Designing a minibinder against tRNA 2-thiouridine synthesizing protein B

The surface covered by this binder combines a partly hydrophobic helix, neighbouring strands and loops, and several acidic side chains. It belongs to tRNA 2-thiouridine synthesizing protein B from Lonepinella. All structures and binding outcomes here are computer predictions, not measurements.

Target sequence: MLYTFSNAQYSATELQRYFAQLTEQDAVVLWGDGVLLMVKQVALLQHVKKGYVMQEDLIARHLQQHPNLTLLKDHIQPINMTQFVTLTEQYSPQFAL

Starting binder, 71 residues: SSYASRIEDASTRGGKERYSNALDLYFRVAEELLRQGRREKAREVLEAILALAEEHGDEERAERARRMLRL

Predicted complex (target, then binder):
Amino acid sequence: MLYTFSNAQYSATELQRYFAQLTEQDAVVLWGDGVLLMVKQVALLQHVKKGYVMQEDLIARHLQQHPNLTLLKDHIQPINMTQFVTLTEQYSPQFAL
Amino acid sequence: SSYASRIEDASTRGGKERYSNALDLYFRVAEELLRQGRREKAREVLEAILALAEEHGDEERAERARRMLRL
């Protein structure tokens, strides 16, 4: 499953549920305002094995050099739209949040 | 599975408040597919967006999908 997070805020219960059910067949994409989870949710994201963040959405929010990207380098990688389309072809279904 | 199936699954699994996020995501996918010259895949995505937007009475997204289908 491809979990796509687009909001800046989620309830703690909601996030804990989604992250607890991730398997090795799943991936996480942070896009739009959802890139702020990279700032706010370091502890949860350190458990993600296949994580991605939209580079253009980081740039739009001046986050492309945020130190958490280095901290999370093994868990979240920046991607462009070409890579994002490839992910939507590799993972099914998509779960938009 | 097709993009139509993937879009429908995403919108229904996230509930009604997640519907707009799912369509906005797939509009970005359709735009990238058009940029890549993958017109048949872009049409498949846009037709799925249009069908779902019409089902929800979302005229703004339905009209946007119709405009992109004419490109």
């Amino acid at each position: 499953m491809l979990y796509t997070f687009s909001n800046a805020q989620y309830s703690a219960t909601e996030l804990q549920r989604y992250f607890a059910q991730l398997t090795e067949q799943d991936a996480v994409v942070l896009w739009g305002d959802g890139v702020l989870l990279m700032v706010k949710q370091v502890a949860l994201l350190q458990h993600v094995k296949k994580g991605y963040v939209m580079q253009e959405d980081l740039i739009a929010r001046h986050l492309q050099q945020h130190p958490n990207l280095t901290l999370l380098k093994d868990h979240i990688q920046p991607i462009n739209m070409t890579q994002f389309v490839t992910l939507t072809e590799q993972y099914s279904p998509q779960f938009a949040l | 599975s097709s993009y139509a199936s993937r879009i429908e699954d995403a919108s229904t699994r996230g509930g009604k408040e997640r519907y707009s996020n799912a369509l906005d995501l797939y509009f970005r996918v359709a735009e990238e597919l058009l940029r890549q010259g993958r017109r048949e895949k872009a049409r498949e995505v846009l037709e799925a967006i249009l069908a779902l937007a019409e089902e929800h009475g979302d005229e703004e997204r339905a009209e946007r999908a119709r405009r992109m289908l004419r490109l």

The binder's second helix initially lies across target W31, M81, F84 and V85, while its first helix reaches target E89, P93 and Q94. Each candidate is made from the current lead and compared with it, beginning with the starting binder. All replacements are in the binder.

What does S to L at position 20 do? Prediction: the candidate is expected to be a stronger binder and becomes the current lead. Neither side chain at this second-helix position steadily touches the target. Elsewhere, binder N21 gains a hydrogen bond to target N7, while binder Y3 and R6 lose theirs around target E89. Leucine may favor the helix, but the contacts give no clear explanation.

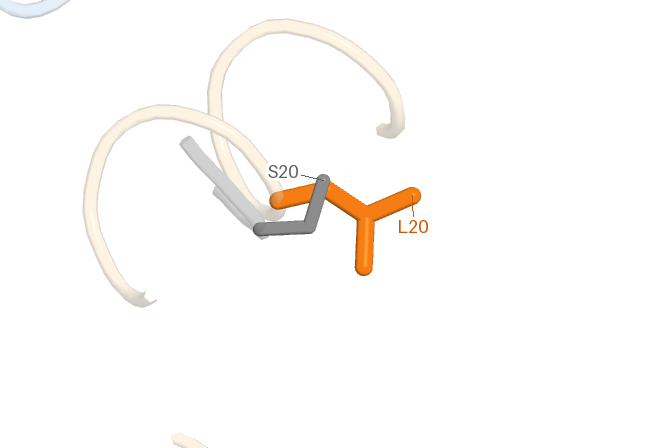
S to L at position 20, with the old side chain gray, the new one orange, and no target residue (blue in close-ups) near enough to draw. Each close-up shows one of several predicted models, with close polar atoms joined by dashes; a bond that most other predictions lack is treated as absent in the text.

How does Q to M at position 36 fare? Prediction: predicted binding is essentially unchanged, so the lead stays. Near the end of the second helix, glutamine grazes target T82 and V85. Methionine settles against T82, apparently too little to matter here.

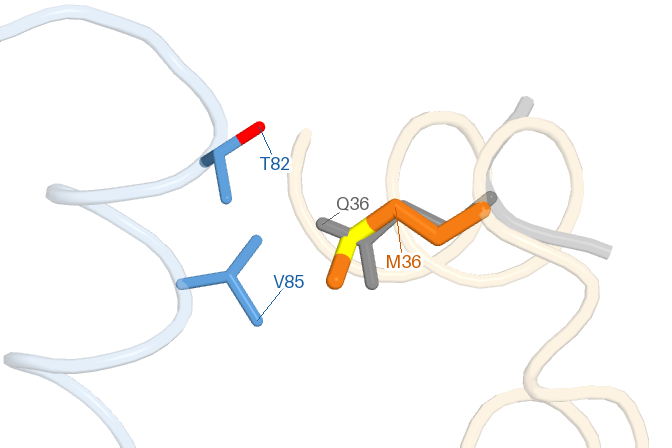
Q to M at position 36, with target T82 and V85.

What about L to R at position 23? Prediction: predicted binding is about the same, and the replacement is not kept. Neither residue engages the target, which probably explains the tolerance. Binder N21 trades its bond to target N7 for contact with target A96.

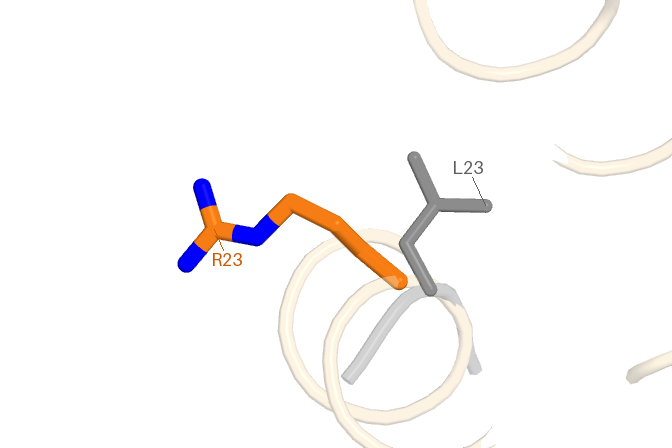
L to R at position 23, with no target residue near enough to draw.

What follows from R to D at position 18 with A to H at position 22? Prediction: a weaker binder is expected. Early in the second helix, arginine forms a salt bridge with target E14, hydrogen-bonds to target Y18 and rests on target L97, though it lies near the positive target R17. Aspartate keeps none of these contacts. Histidine presses on target A96, which alanine only brushes, but binder E17 and N21 lose hydrogen bonds. Either replacement could be responsible.

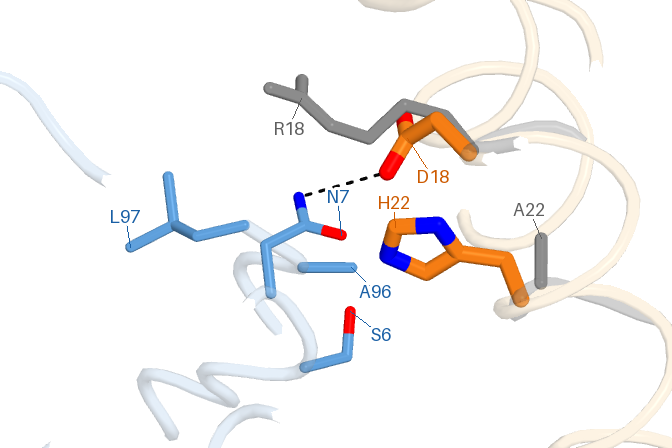
R to D at position 18 and A to H at position 22, with target S6, N7, A96 and L97, the old binder overlaid on the new pose.

And E to D at position 17 with V to Y at position 29? Prediction: predicted binding is improved, and both replacements enter the current lead. The shorter aspartate gives up a hydrogen bond to target N7. Midway along the second helix, valine scarcely reaches target F84, V85 and T88, whereas tyrosine lies against them and hydrogen-bonds to target T88 and Q94. The binder shifts, its Y3 bonding to target Q94 and its N21 to target D33, while its R18 leaves target E14 for N7. A ring filling this hydrophobic patch is the likely benefit, though it is not tested alone.

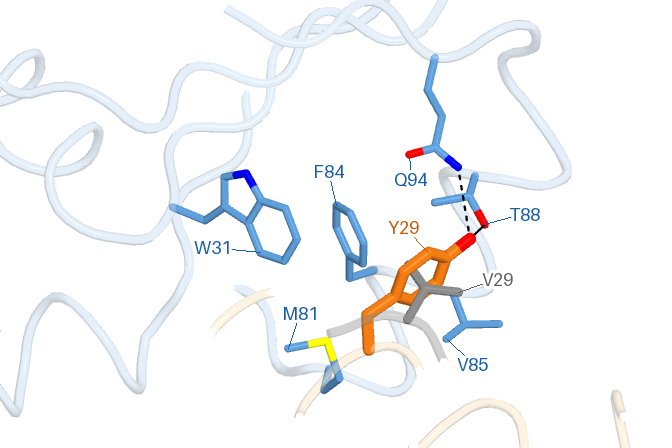
V to Y at position 29, with target W31, M81, F84, V85, T88 and Q94.

What happens with Y to F at position 29 and R to M at position 38? Prediction: predicted binding is sharply reduced, and the binder cannot be placed reliably. Phenylalanine lacks the hydroxyl that bonds to target T88 and Q94. Methionine, in the loop after the second helix, lacks the charge that pairs with target E89. Their effects cannot be separated.

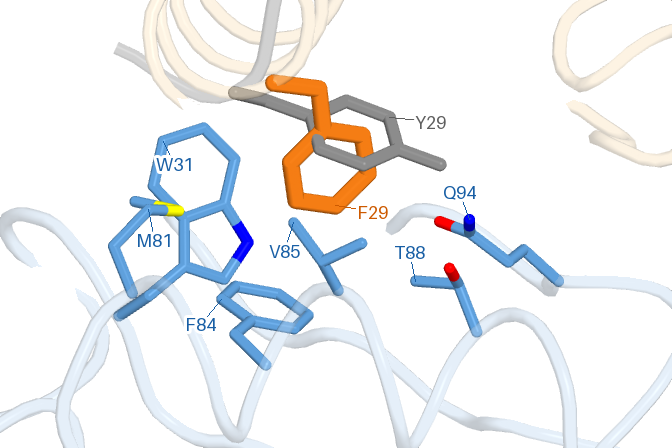
Y to F at position 29, with target W31, M81, F84, V85, T88 and Q94.

How do N to L at position 21 and R to I at position 28 fare together? Prediction: a much weaker binder is expected, with no dependable placement. In the lead, the asparagine bonds to target D33, and the arginine forms salt bridges with target E56 and D57 while leaning on M81. Hydrophobic side chains cannot satisfy those acidic partners, and either loss might matter.

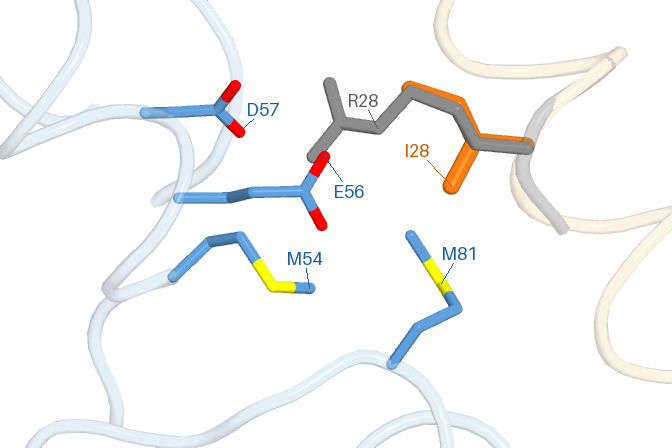
R to I at position 28, overlaid on the lead's pose, with target M54, E56, D57 and M81.

What does Q to E at position 36 do? Prediction: predicted binding is greatly reduced. In this lead, glutamine rests on target V85. Glutamate only skims target T82, and the binder sits differently. A charge is probably hard to accommodate against valine.

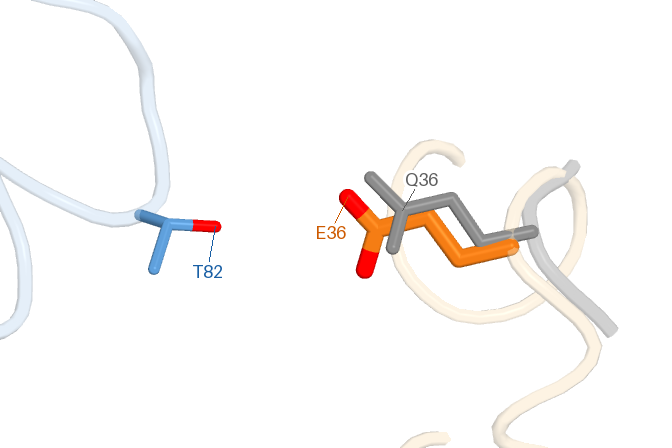
Q to E at position 36, with target T82, the old binder overlaid on the new pose.

What about E to D at position 32? Prediction: the candidate is expected to be a far weaker binder. From the second helix, glutamate lies along target M81, T82 and V85 and hydrogen-bonds to T82. Aspartate hardly reaches M81 and T82, and the binder docks another way. Since the charge is the same, length appears to matter.

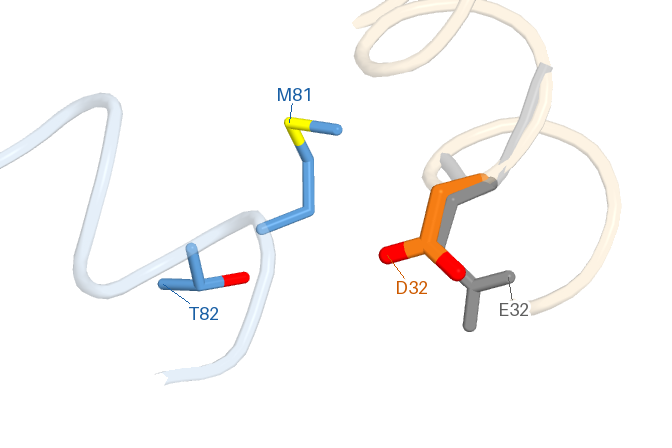
E to D at position 32, with target M81 and T82, the old binder overlaid on the new pose.

What comes of R to Y at position 28? Prediction: predicted binding is steeply reduced, and the arrangement becomes uncertain. A neutral ring cannot form arginine's salt bridges with target E56 and D57, suggesting that bulk is no substitute for charge.

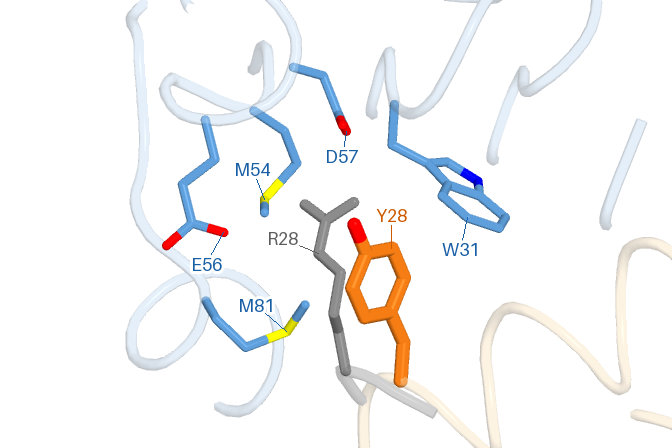
R to Y at position 28, with target W31, M54, E56, D57 and M81.

And R to K at position 28? Prediction: predicted binding is reduced, though less than with tyrosine. Lysine still pairs with target E56 but loses D57 and M81. Arginine's broader charged tip seems better suited to spanning the neighbouring acids.

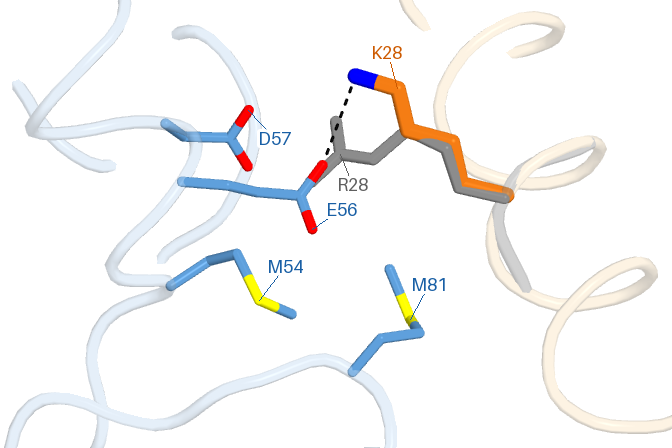
R to K at position 28, with target M54, E56, D57 and M81.

How does Y to R at position 26 fare? Prediction: a weaker binder is expected. This second-helix tyrosine rests against target W31, whereas arginine finds no lasting partner. The binder shifts, and its Y3 and Y29 lose their bonds to target Q94. The aromatic contact may help hold the helix in place.

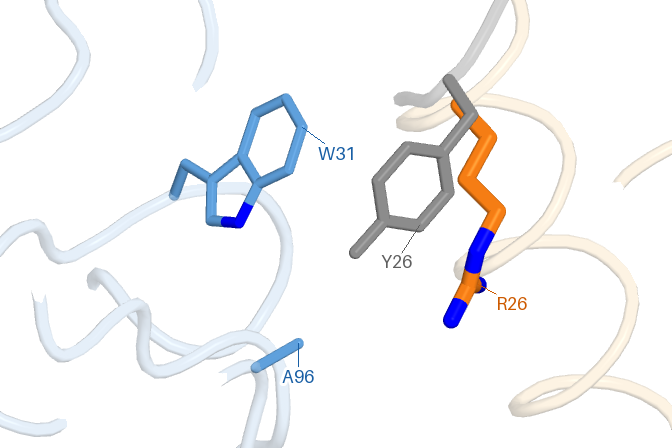
Y to R at position 26, with target W31 and A96.

What follows from L to I at position 33 with R to H at position 38? Prediction: predicted binding is heavily reduced. Isoleucine retains little of leucine's contact with target V85, and the short, mostly neutral histidine loses the salt bridge to target E89. Binder K41 pairs with E89 instead, but binder Y3 and Y29 release target Q94, and binder Q36 leaves V85. Neither replacement can be singled out.

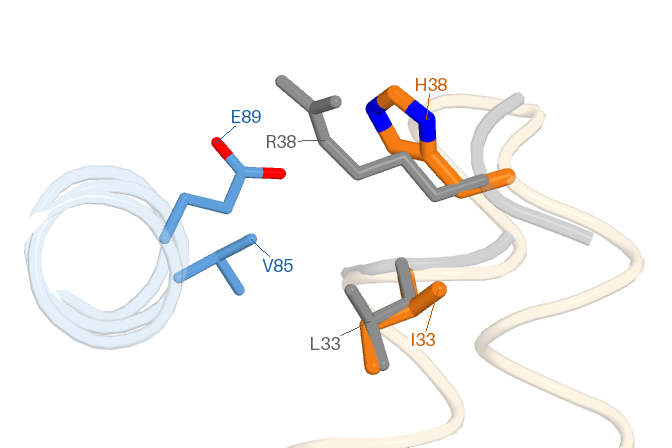
L to I at position 33 and R to H at position 38, with target V85 and E89.

What does R to D at position 38 do? Prediction: a much weaker binder is expected. The salt bridge to target E89 disappears, aspartate makes no steady contact, and the binder moves to another position. Lost attraction, perhaps with added repulsion, would explain this.

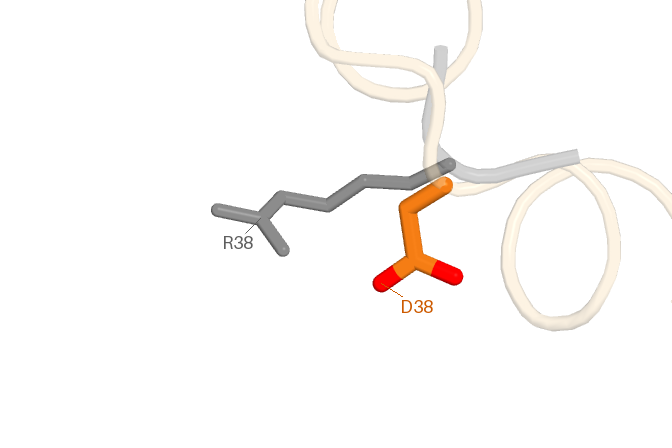
R to D at position 38, the old binder overlaid on the new pose, with no target residue near enough to draw.

What about Y to L at position 26? Prediction: predicted binding is reduced. Like arginine, leucine fails to keep tyrosine's contact with target W31. Binder N21 also loses target D33, and binder R28 loses target M81. Hydrophobicity alone seems insufficient without the ring.

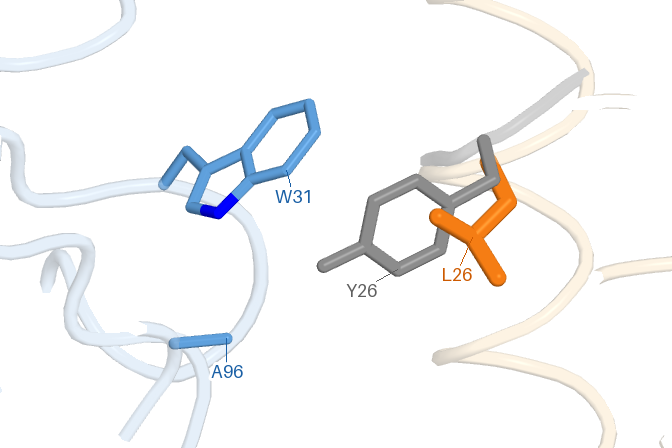
Y to L at position 26, with target W31 and A96.

What happens with E to Q at position 32 and Q to H at position 36? Prediction: predicted binding is severely reduced, with no trustworthy placement. Glutamine keeps glutamate's length but removes the charge from the group bonding to target T82. Histidine puts a rigid polar ring where glutamine meets target V85. Either could disturb the fit.

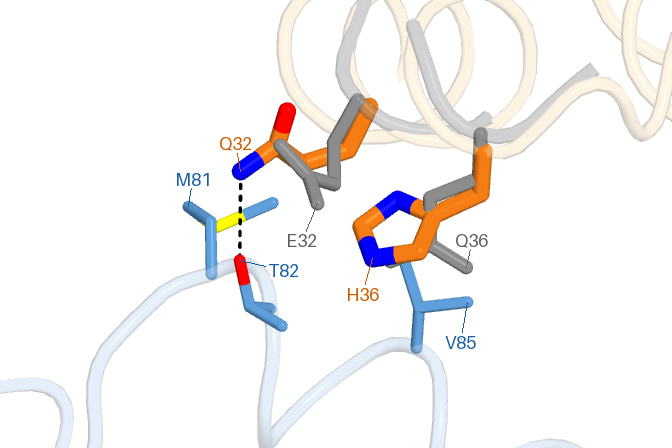
E to Q at position 32 and Q to H at position 36, with target M81, T82 and V85.

And E to K at position 32? Prediction: the candidate is expected to be a far weaker binder, and its position is unresolved. Lysine is long enough, but cannot accept a hydrogen bond from target T82 as glutamate can. This site appears to need both reach and the acidic tip.

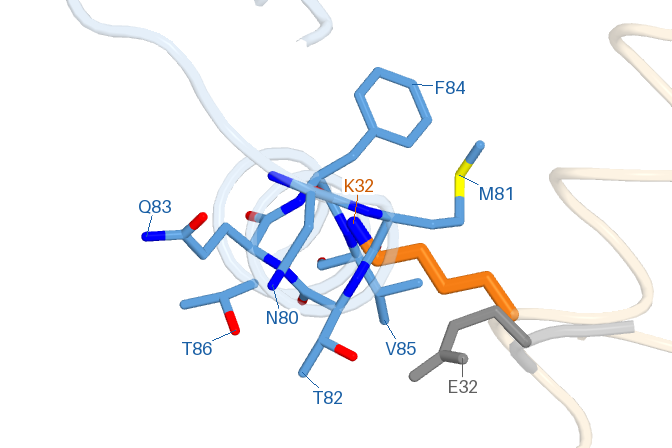
E to K at position 32, overlaid on the lead's pose, with the target stretch from N80 to T86.

How does R to I at position 28 fare alone? Prediction: predicted binding is greatly reduced, and no convincing complex forms. Isoleucine offers target E56 and D57 no countercharge. This replacement suffices to account for the earlier result with leucine at position 21, whose own effect remains unknown.

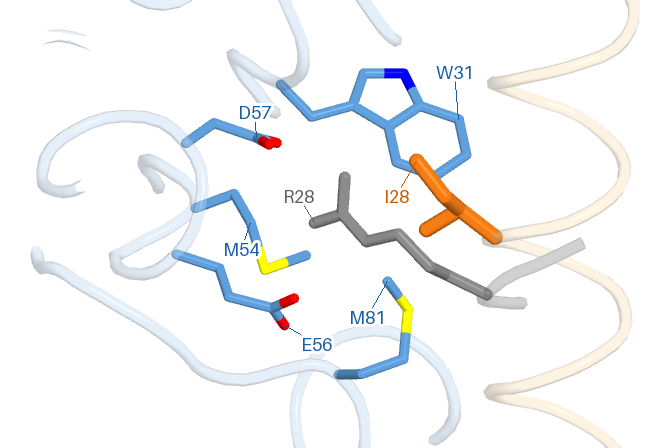
R to I at position 28, overlaid on the lead's pose, with target W31, M54, E56, D57 and M81.

What does Q to M at position 36 do in the current lead? Prediction: a stronger binder is expected, and the replacement is kept. Glutamine rests on target V85, while the flexible, nonpolar methionine covers both T82 and V85. Binder R38 adds close contact with target E89, though binder R28 leaves target M81. This replacement made no difference earlier, so the shift that came with D17 and Y29 may have brought V85 within its reach.

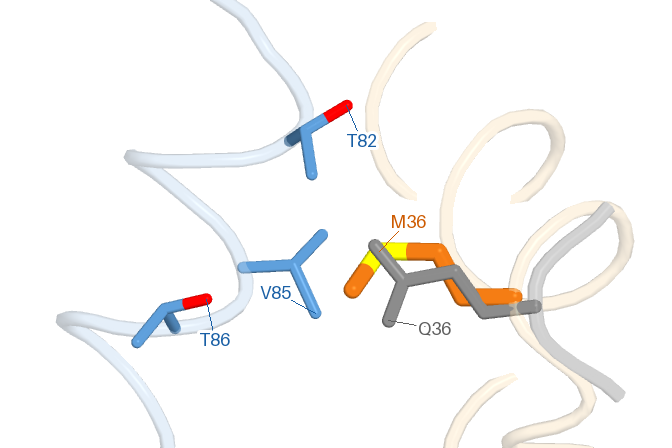
Q to M at position 36, with target T82, V85 and T86.

This candidate is the best overall, carrying L20, D17, Y29 and M36. Its modelled interface is confident, and its predicted binding is much improved over the start.

Final binder: SSYASRIEDASTRGGKDRYLNALDLYFRYAEELLRMGRREKAREVLEAILALAEEHGDEERAERARRMLRL

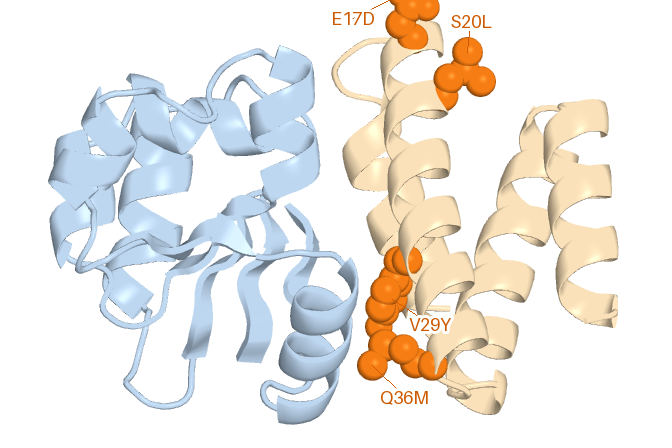
The final complex, with the target pale blue, the binder pale orange, and side chains that differ from the start as orange spheres.

For this target, the predictions favor a helix with a hydrophobic centre and well-matched charges around it. Binder position 26 suits an aromatic ring against target W31. Position 29 suits tyrosine, covering target W31, F84, V85 and T88 and bonding to T88 and Q94. Leucine at 33 and methionine at 36 cover target V85, although positions 29 and 33 are never varied alone. Arginine is favored at 28 for target E56 and D57 and at 38 for target E89, and glutamate at 32 for target T82. The predictions disfavor removing either arginine, shortening or reversing the charge at 32, losing the ring at 26, and placing an acid at 36.